The target was the medium/long-chain acyl-CoA thioesterase YigI from Pseudomonadota.

Target sequence: MSVFEPRDPDWEARVRASFGRQPFMEHLGARIVHLAPGEVDLAMAHQPALTQQHGFFHAGSTASIADSAAGYAALSLYPPGTGVLTTEYKINLLNPARGDQLVARGRVIKPGRTLTICRADVFGLDDARETHVATALFSMICLEGMAD

Starting minibinder sequence: SRILDYEEYDRFVDENLNGAEKAHMAAEEREARATAERIREVVRALLAASGQSSPETLRDLERDLDIFFRVYLNYYLDVFLQLIQ

In silico complex, binder last:
Amino acid sequence: MSVFEPRDPDWEARVRASFGRQPFMEHLGARIVHLAPGEVDLAMAHQPALTQQHGFFHAGSTASIADSAAGYAALSLYPPGTGVLTTEYKINLLNPARGDQLVARGRVIKPGRTLTICRADVFGLDDARETHVATALFSMICLEGMAD
Amino acid sequence: SRILDYEEYDRFVDENLNGAEKAHMAAEEREARATAERIREVVRALLAASGQSSPETLRDLERDLDIFFRVYLNYYLDVFLQLIQ
């Protein structure tokens, strides 16, 4: 159970609607597989367009799903009438991105009033086997008037 | 996984890392400080451009940046320990 309290009573519908409108997530074939206040997991099935020359997921696709998981985790805690922007992140690629899908697990570490600190961990899944592909730290800003 | 406060961090580094490893973490600390400064600059600019740079908001940002630095430093330590273990 999440330890965070969302500041928008409609936070879940808000996150799902915003995710559903993001053309890049649609392009990646990403879907929400876990959603709680300050917690978003996104899954993305393996496909050739997302791979590098050896058939692993491209590092760019890995980072993209991590960023969205972290950003929506932050947005889930924001008051109505605001939006989220990523201001900086660092990603460490720990293992080759192998699996039938990637799952990015976005988690708020510190729900600041202006700056939100999130972690994302990306796992490759293959017949219940998990490979820890990446770990990342994101800083997000909450801005009024940027409602999605 | 647990975020160490500064005293706990300093003690862990002193007790568990050798000289070369300490020098590595000192370099990562410098990078974490530079990152925090860059974030401050970008965020203050965005707040100013959107008309949201009240004194209260700027104080909140400074509090959040202090926490960010501690979190980022712990993140660097965690990644480093995984690489040498």

All structures and binding effects described here were computed rather than measured, and would need to be confirmed by experiment.

As a result of Y72R, in helix 3 of the starting binder, predicted affinity increased. Y72 had rested against target L137. The arginine kept that contact and added a salt bridge to target E88, which probably explained the gain. Elsewhere, binder Y76 drew away from target K90, and binder R70 came near the like charge of target K110. This design became the parent for subsequent changes.

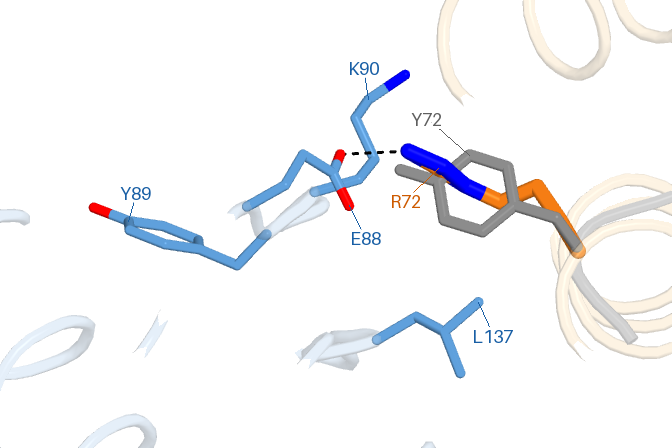
Y72R, with the old side chain in gray, the new one in orange, and target E88, Y89, K90 and L137 in blue. In every panel, a dashed line is a polar contact in that particular model; the description keeps to bonds found in a majority of the models.

Carrying V43D in helix 2, the binder was predicted to bind less well than the parent. The aspartate preserved the valine's contact with target I141 and added a hydrogen bond to target T87. The cost of stripping water from a carboxylate beside the nonpolar I141 may have outweighed that bond. V43 was retained.

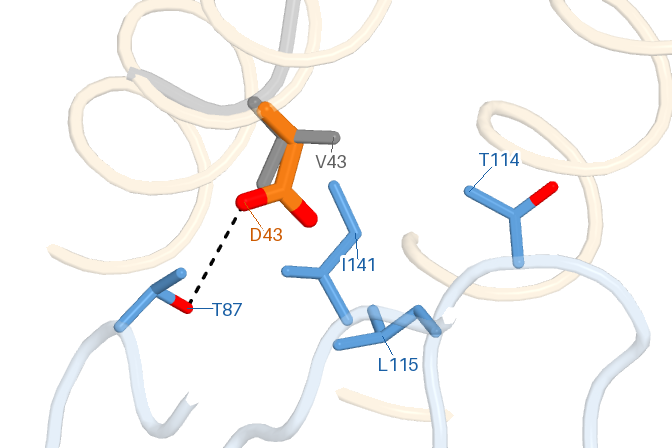
V43D, shown with target T87, T114, L115 and I141.

The modelled effect of L46W with L47H, both in helix 2, was a probable loss in affinity. Position 46 exchanged contact with target I141 for contact with target L143, while H47 only grazed target T114, against which the leucine had sat. Binder Q52 also lost its hydrogen bond to the target E144 backbone, and binder L61 left T114. The ring side chains seemed to fit this patch less well than the leucines, although their effects could not be separated. Neither was kept.

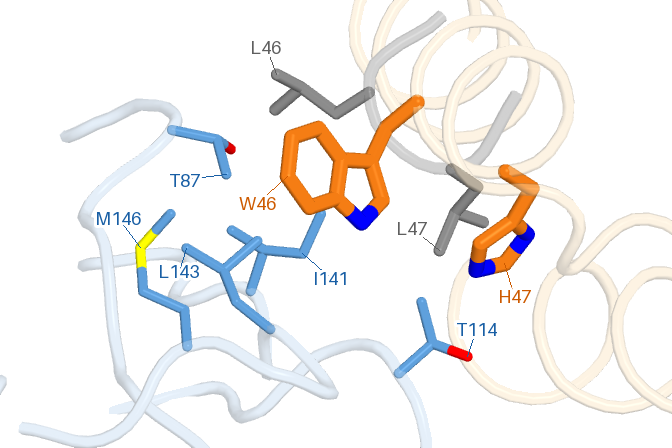
L46W and L47H, with target T87, T114, I141, L143 and M146.

Under L65F, in helix 3, predicted binding was essentially unaffected. L65 had touched target L115, whereas the phenylalanine found no lasting partner. Binder L61 and F68 took up contact with L115, and binder D64 formed a salt bridge with target K110, while contacts elsewhere with target E88, R113 and T114 were lost. These shifts may have cancelled out, and the parent was retained.

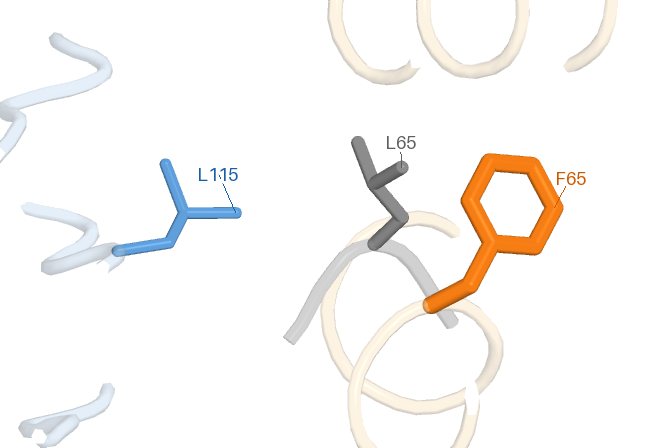
L65F beside target L115.

Per the model, combining L47H and L65F probably lowered affinity by a large margin. In the parent, these leucines had met target T114 and L115, respectively. The new design could not be placed reliably on the target, so its contacts offered no explanation. Since L65F alone had been tolerated, the loss pointed to L47H or to the joint removal of both leucines. The design was set aside.

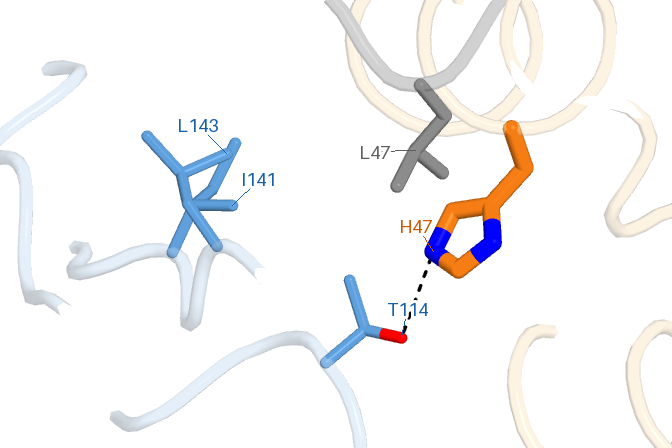
L47H, shown with target T114, I141 and L143.

As a result of R72P and D78E, both in helix 3, computed affinity fell sharply. P72 still touched target L137 but could not form the salt bridge to target E88, whereas E78 preserved the aspartate's salt bridge to target R119. Binder V71 also lost contact with L137. Proline lacks the backbone amide hydrogen that a helix relies on, making it the likelier cause, though neither change was tested alone. Both were discarded.

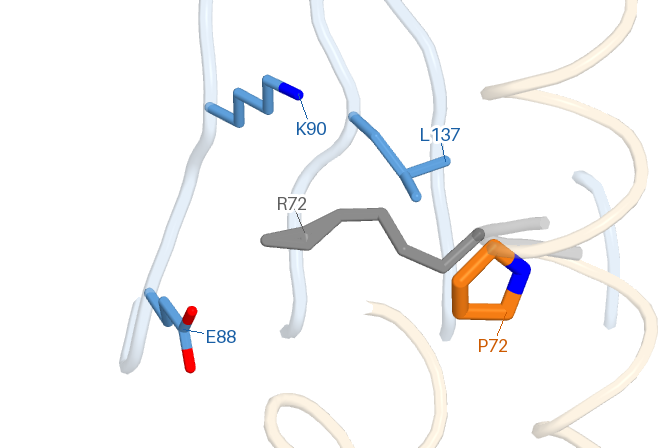
R72P, shown with target E88, K90 and L137.

Carrying I3N in its N-terminal loop, the binder was about equal to the parent in predicted binding. I3 had lain against target I109, and the asparagine made no stable contact, while binder S1 gained a hydrogen bond to target R119. The nonpolar contact appeared to be either minor or readily compensated. I3 stayed in the parent.

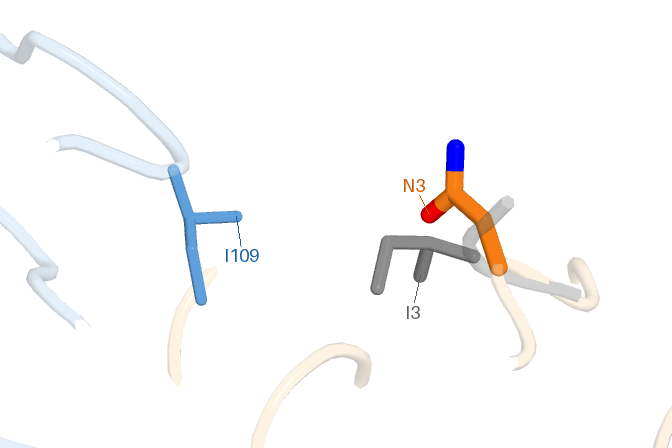
I3N beside target I109.

For D5N, in the same loop, the prediction suggested no real difference in affinity. Neither residue engaged the target consistently, so removing the charge presumably had little bearing on the interface. The change was not carried forward.

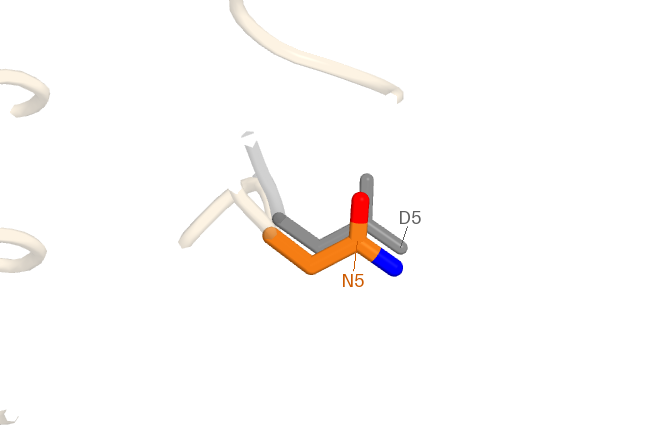
D5N, with no target residue near enough to be drawn.

Under Y76D, in helix 3, predicted binding to the target was better. The tyrosine had only brushed target K90, but the aspartate formed a salt bridge with it, as did binder E28. Binder R72 also came to lie against K90 despite their like charges. The acidic partners plausibly satisfied the lysine and made the nearby arginine easier to accommodate. This design, holding Y72R and Y76D, became the parent.

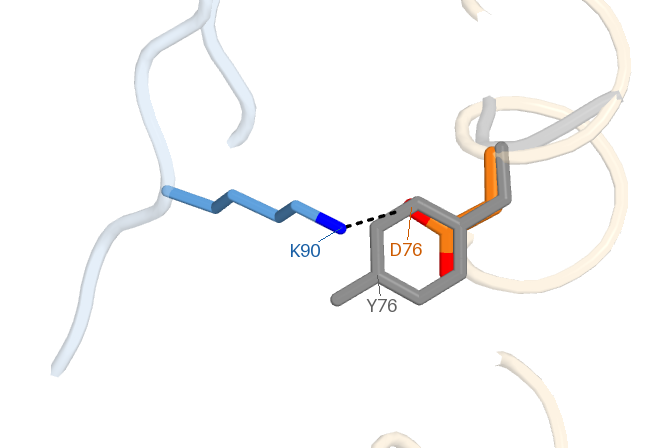
Y76D beside target K90.

Per the model, V43S in helix 2 together with I67D in helix 3 probably boosted affinity. Where V43 had sat against target I141, the smaller serine only skimmed target T87, L115 and I141. Nearby, binder L47 gained contact with I141, and binder L46 and Q52 with target L143, suggesting that a small, neutral residue let this region settle closer. D67 kept the isoleucine's contact with target K110 and offered a complementary charge, although no salt bridge appeared. Neither change could be credited separately, and both passed into the new parent.

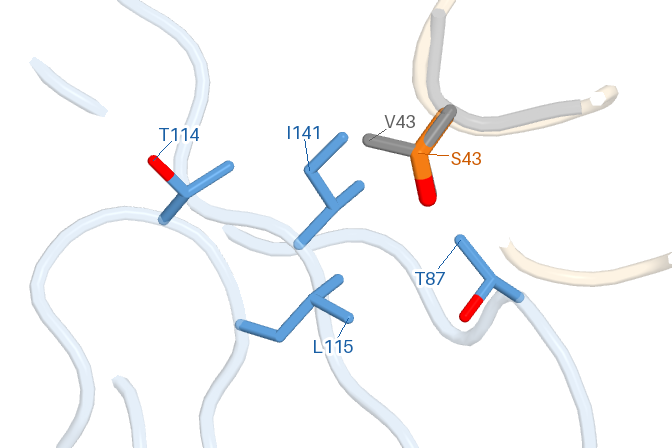
V43S, shown with target T87, T114, L115 and I141.

With Q52M, in the loop between helices 2 and 3, predicted affinity held. Methionine maintained the glutamine's contacts with target L143 and E144 but gave up the hydrogen bond to the E144 backbone. That bond therefore seemed dispensable when a side chain of similar length covered the same surface. The parent kept Q52.

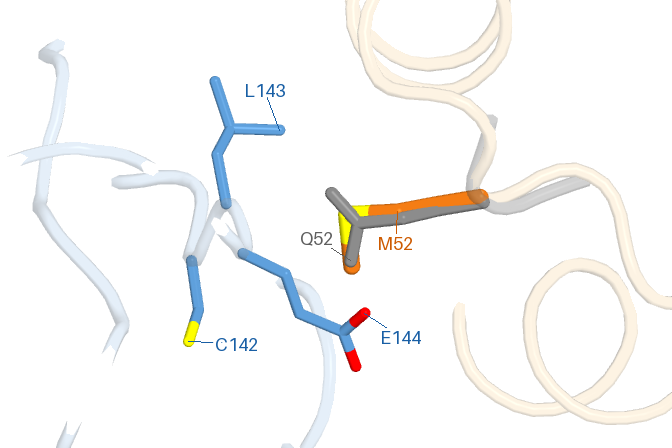
Q52M, shown with target C142, L143 and E144.

Carrying R72L, the binder was impaired in modelled binding relative to the parent. Leucine still reached target L137 but lost the salt bridge to target E88 and the contact with target K90. Binder R38 paired with E88 instead, yet neither this nor relief from the like charge of K90 prevented the decline. Tyrosine, proline and leucine had all touched L137 in lower-ranked designs, which implied that the advantage of arginine lay in its pairing with E88. R72 was retained.

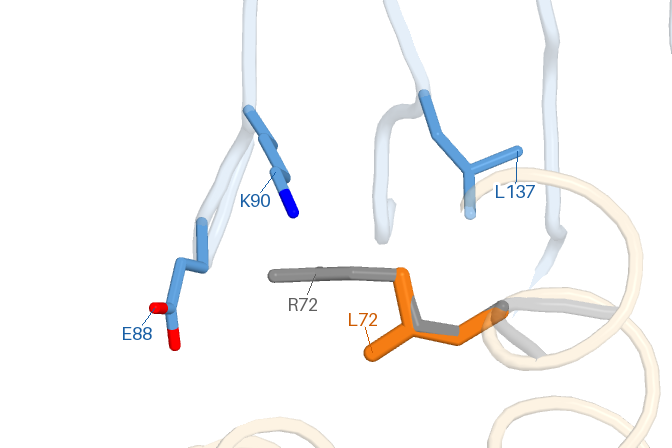
R72L, shown with target E88, K90 and L137.

The computed effect of Q52L in the loop with Y75M in helix 3 was a probable loss in affinity. L52 stayed against target L143 and E144 without the backbone hydrogen bond. M75 remained in touch with target R119, A136 and L137, but lost the tyrosine's hydrogen bonds to target N92 and the target T135 backbone, along with its packing against T135. Because Q52M had shed the bond to E144 without evident cost, Y75M was the more plausible cause, though it was not isolated. Neither change was adopted.

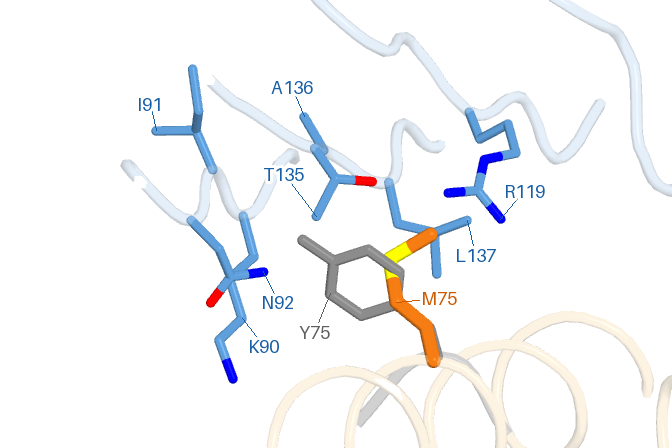
Y75M among target residues including N92, R119, T135, A136 and L137.

Under R70I, in helix 3, modelled binding was about the same. The change removed a positive charge from the vicinity of target K110, and the isoleucine made no persistent contact. Any repulsion from R70 was probably weak, perhaps because both flexible side chains could turn toward solvent. The parent was unchanged.

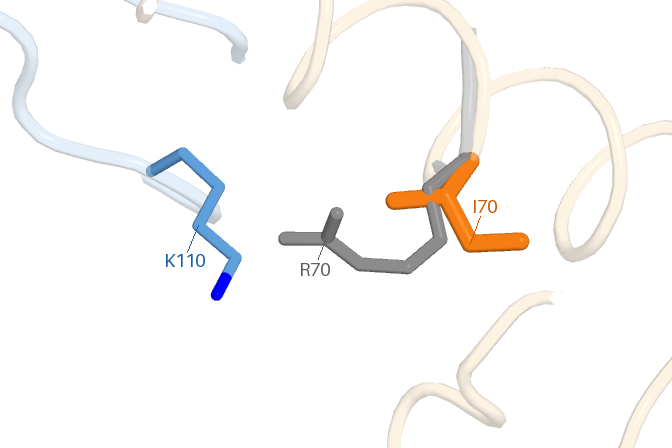
R70I beside target K110.

Per the model, I39L in helix 2 probably did not alter affinity. Both isomers touched target L115, and the leucine traded contact with target E88 for contacts with target T87 and S139. The site appeared to accept either shape of a medium-sized aliphatic side chain, and I39 was kept.

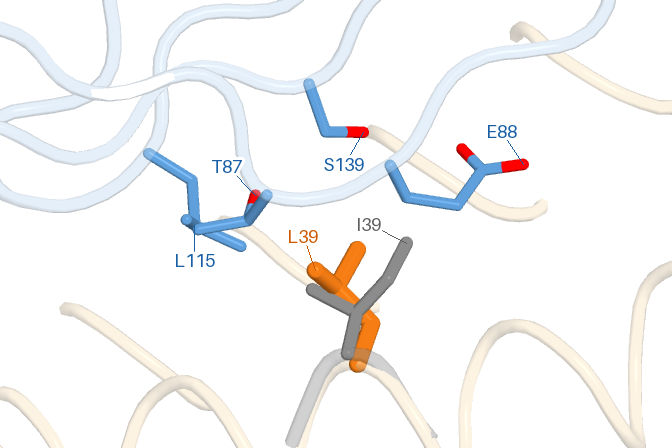
I39L, shown with target T87, E88, L115 and S139.

Following L61F, in helix 3, predicted affinity held steady. The phenylalanine lay against target T114 and L115 as the leucine had, while binder L65 lost its contact with L115. The larger ring may simply have redistributed the packing around that residue. The change was not taken forward.

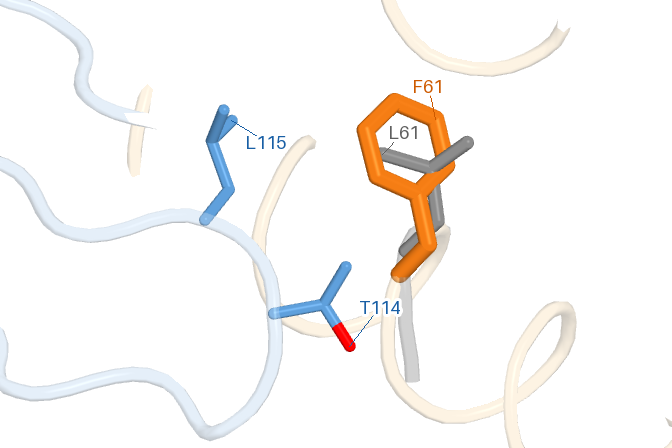
L61F, shown with target T114 and L115.

Carrying V79L in helix 3, the binder was expected to bind about as well as the parent. Valine and leucine both met target N92, so the longer side chain reached no new partner. Contacts of binder I3 with target I109 and binder Y75 with target R119 lapsed without apparent cost. V79 was retained.

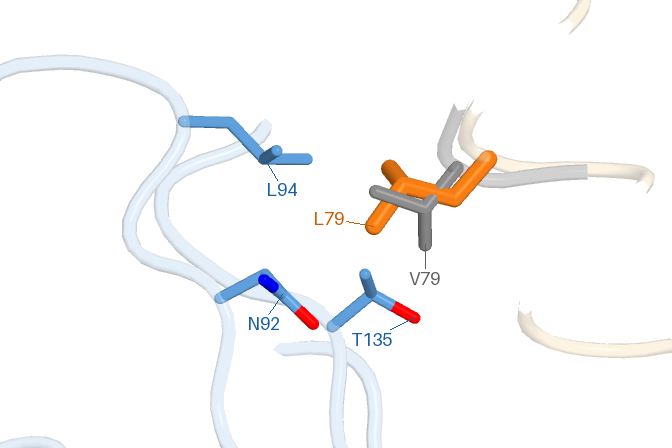
V79L, shown with target N92, L94 and T135.

The best design overall carried V43S, I67D, Y72R and Y76D. It was predicted to bind far better than the starting design, and its interface was modelled with confidence.

Final sequence: SRILDYEEYDRFVDENLNGAEKAHMAAEEREARATAERIREVSRALLAASGQSSPETLRDLERDLDDFFRVRLNYDLDVFLQLIQ

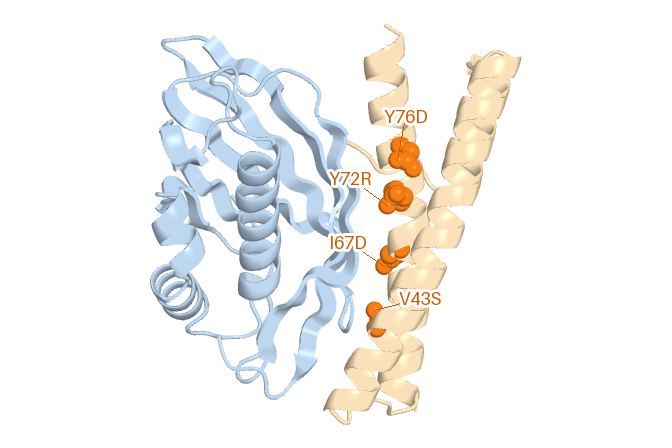
The final complex, with the target in pale blue, the binder in pale orange and the side chains that differ from the start as orange spheres.

Taken together, the predictions favored a binder that matched the neighboring charges on one target strand, with arginine at position 72 for target E88 and aspartate at 76, supported by binder E28, for target K90. They also appeared to favor tyrosine at 75, which combined packing with hydrogen bonds to target N92 and T135. Further along helix 3, binder F68 and V71 covered the nonpolar patch formed by target I109, I117 and L137, and binder D64 hydrogen-bonded to the backbone of target R113 to L115, although these binder positions were never varied. In helix 2, the best design had leucines at 46 and 47 against target T114, I141 and L143, and a small, neutral serine at 43, which was favored in combination with aspartate at 67 near target K110.

The predictions disfavored aspartate at binder position 43, uncharged replacements for R72, and the paired changes that put proline into helix 3, histidine at 47 or methionine at 75. The single changes tried at positions 3, 5, 39, 52, 61, 65, 70 and 79 were tolerated but offered no predicted gain in binding.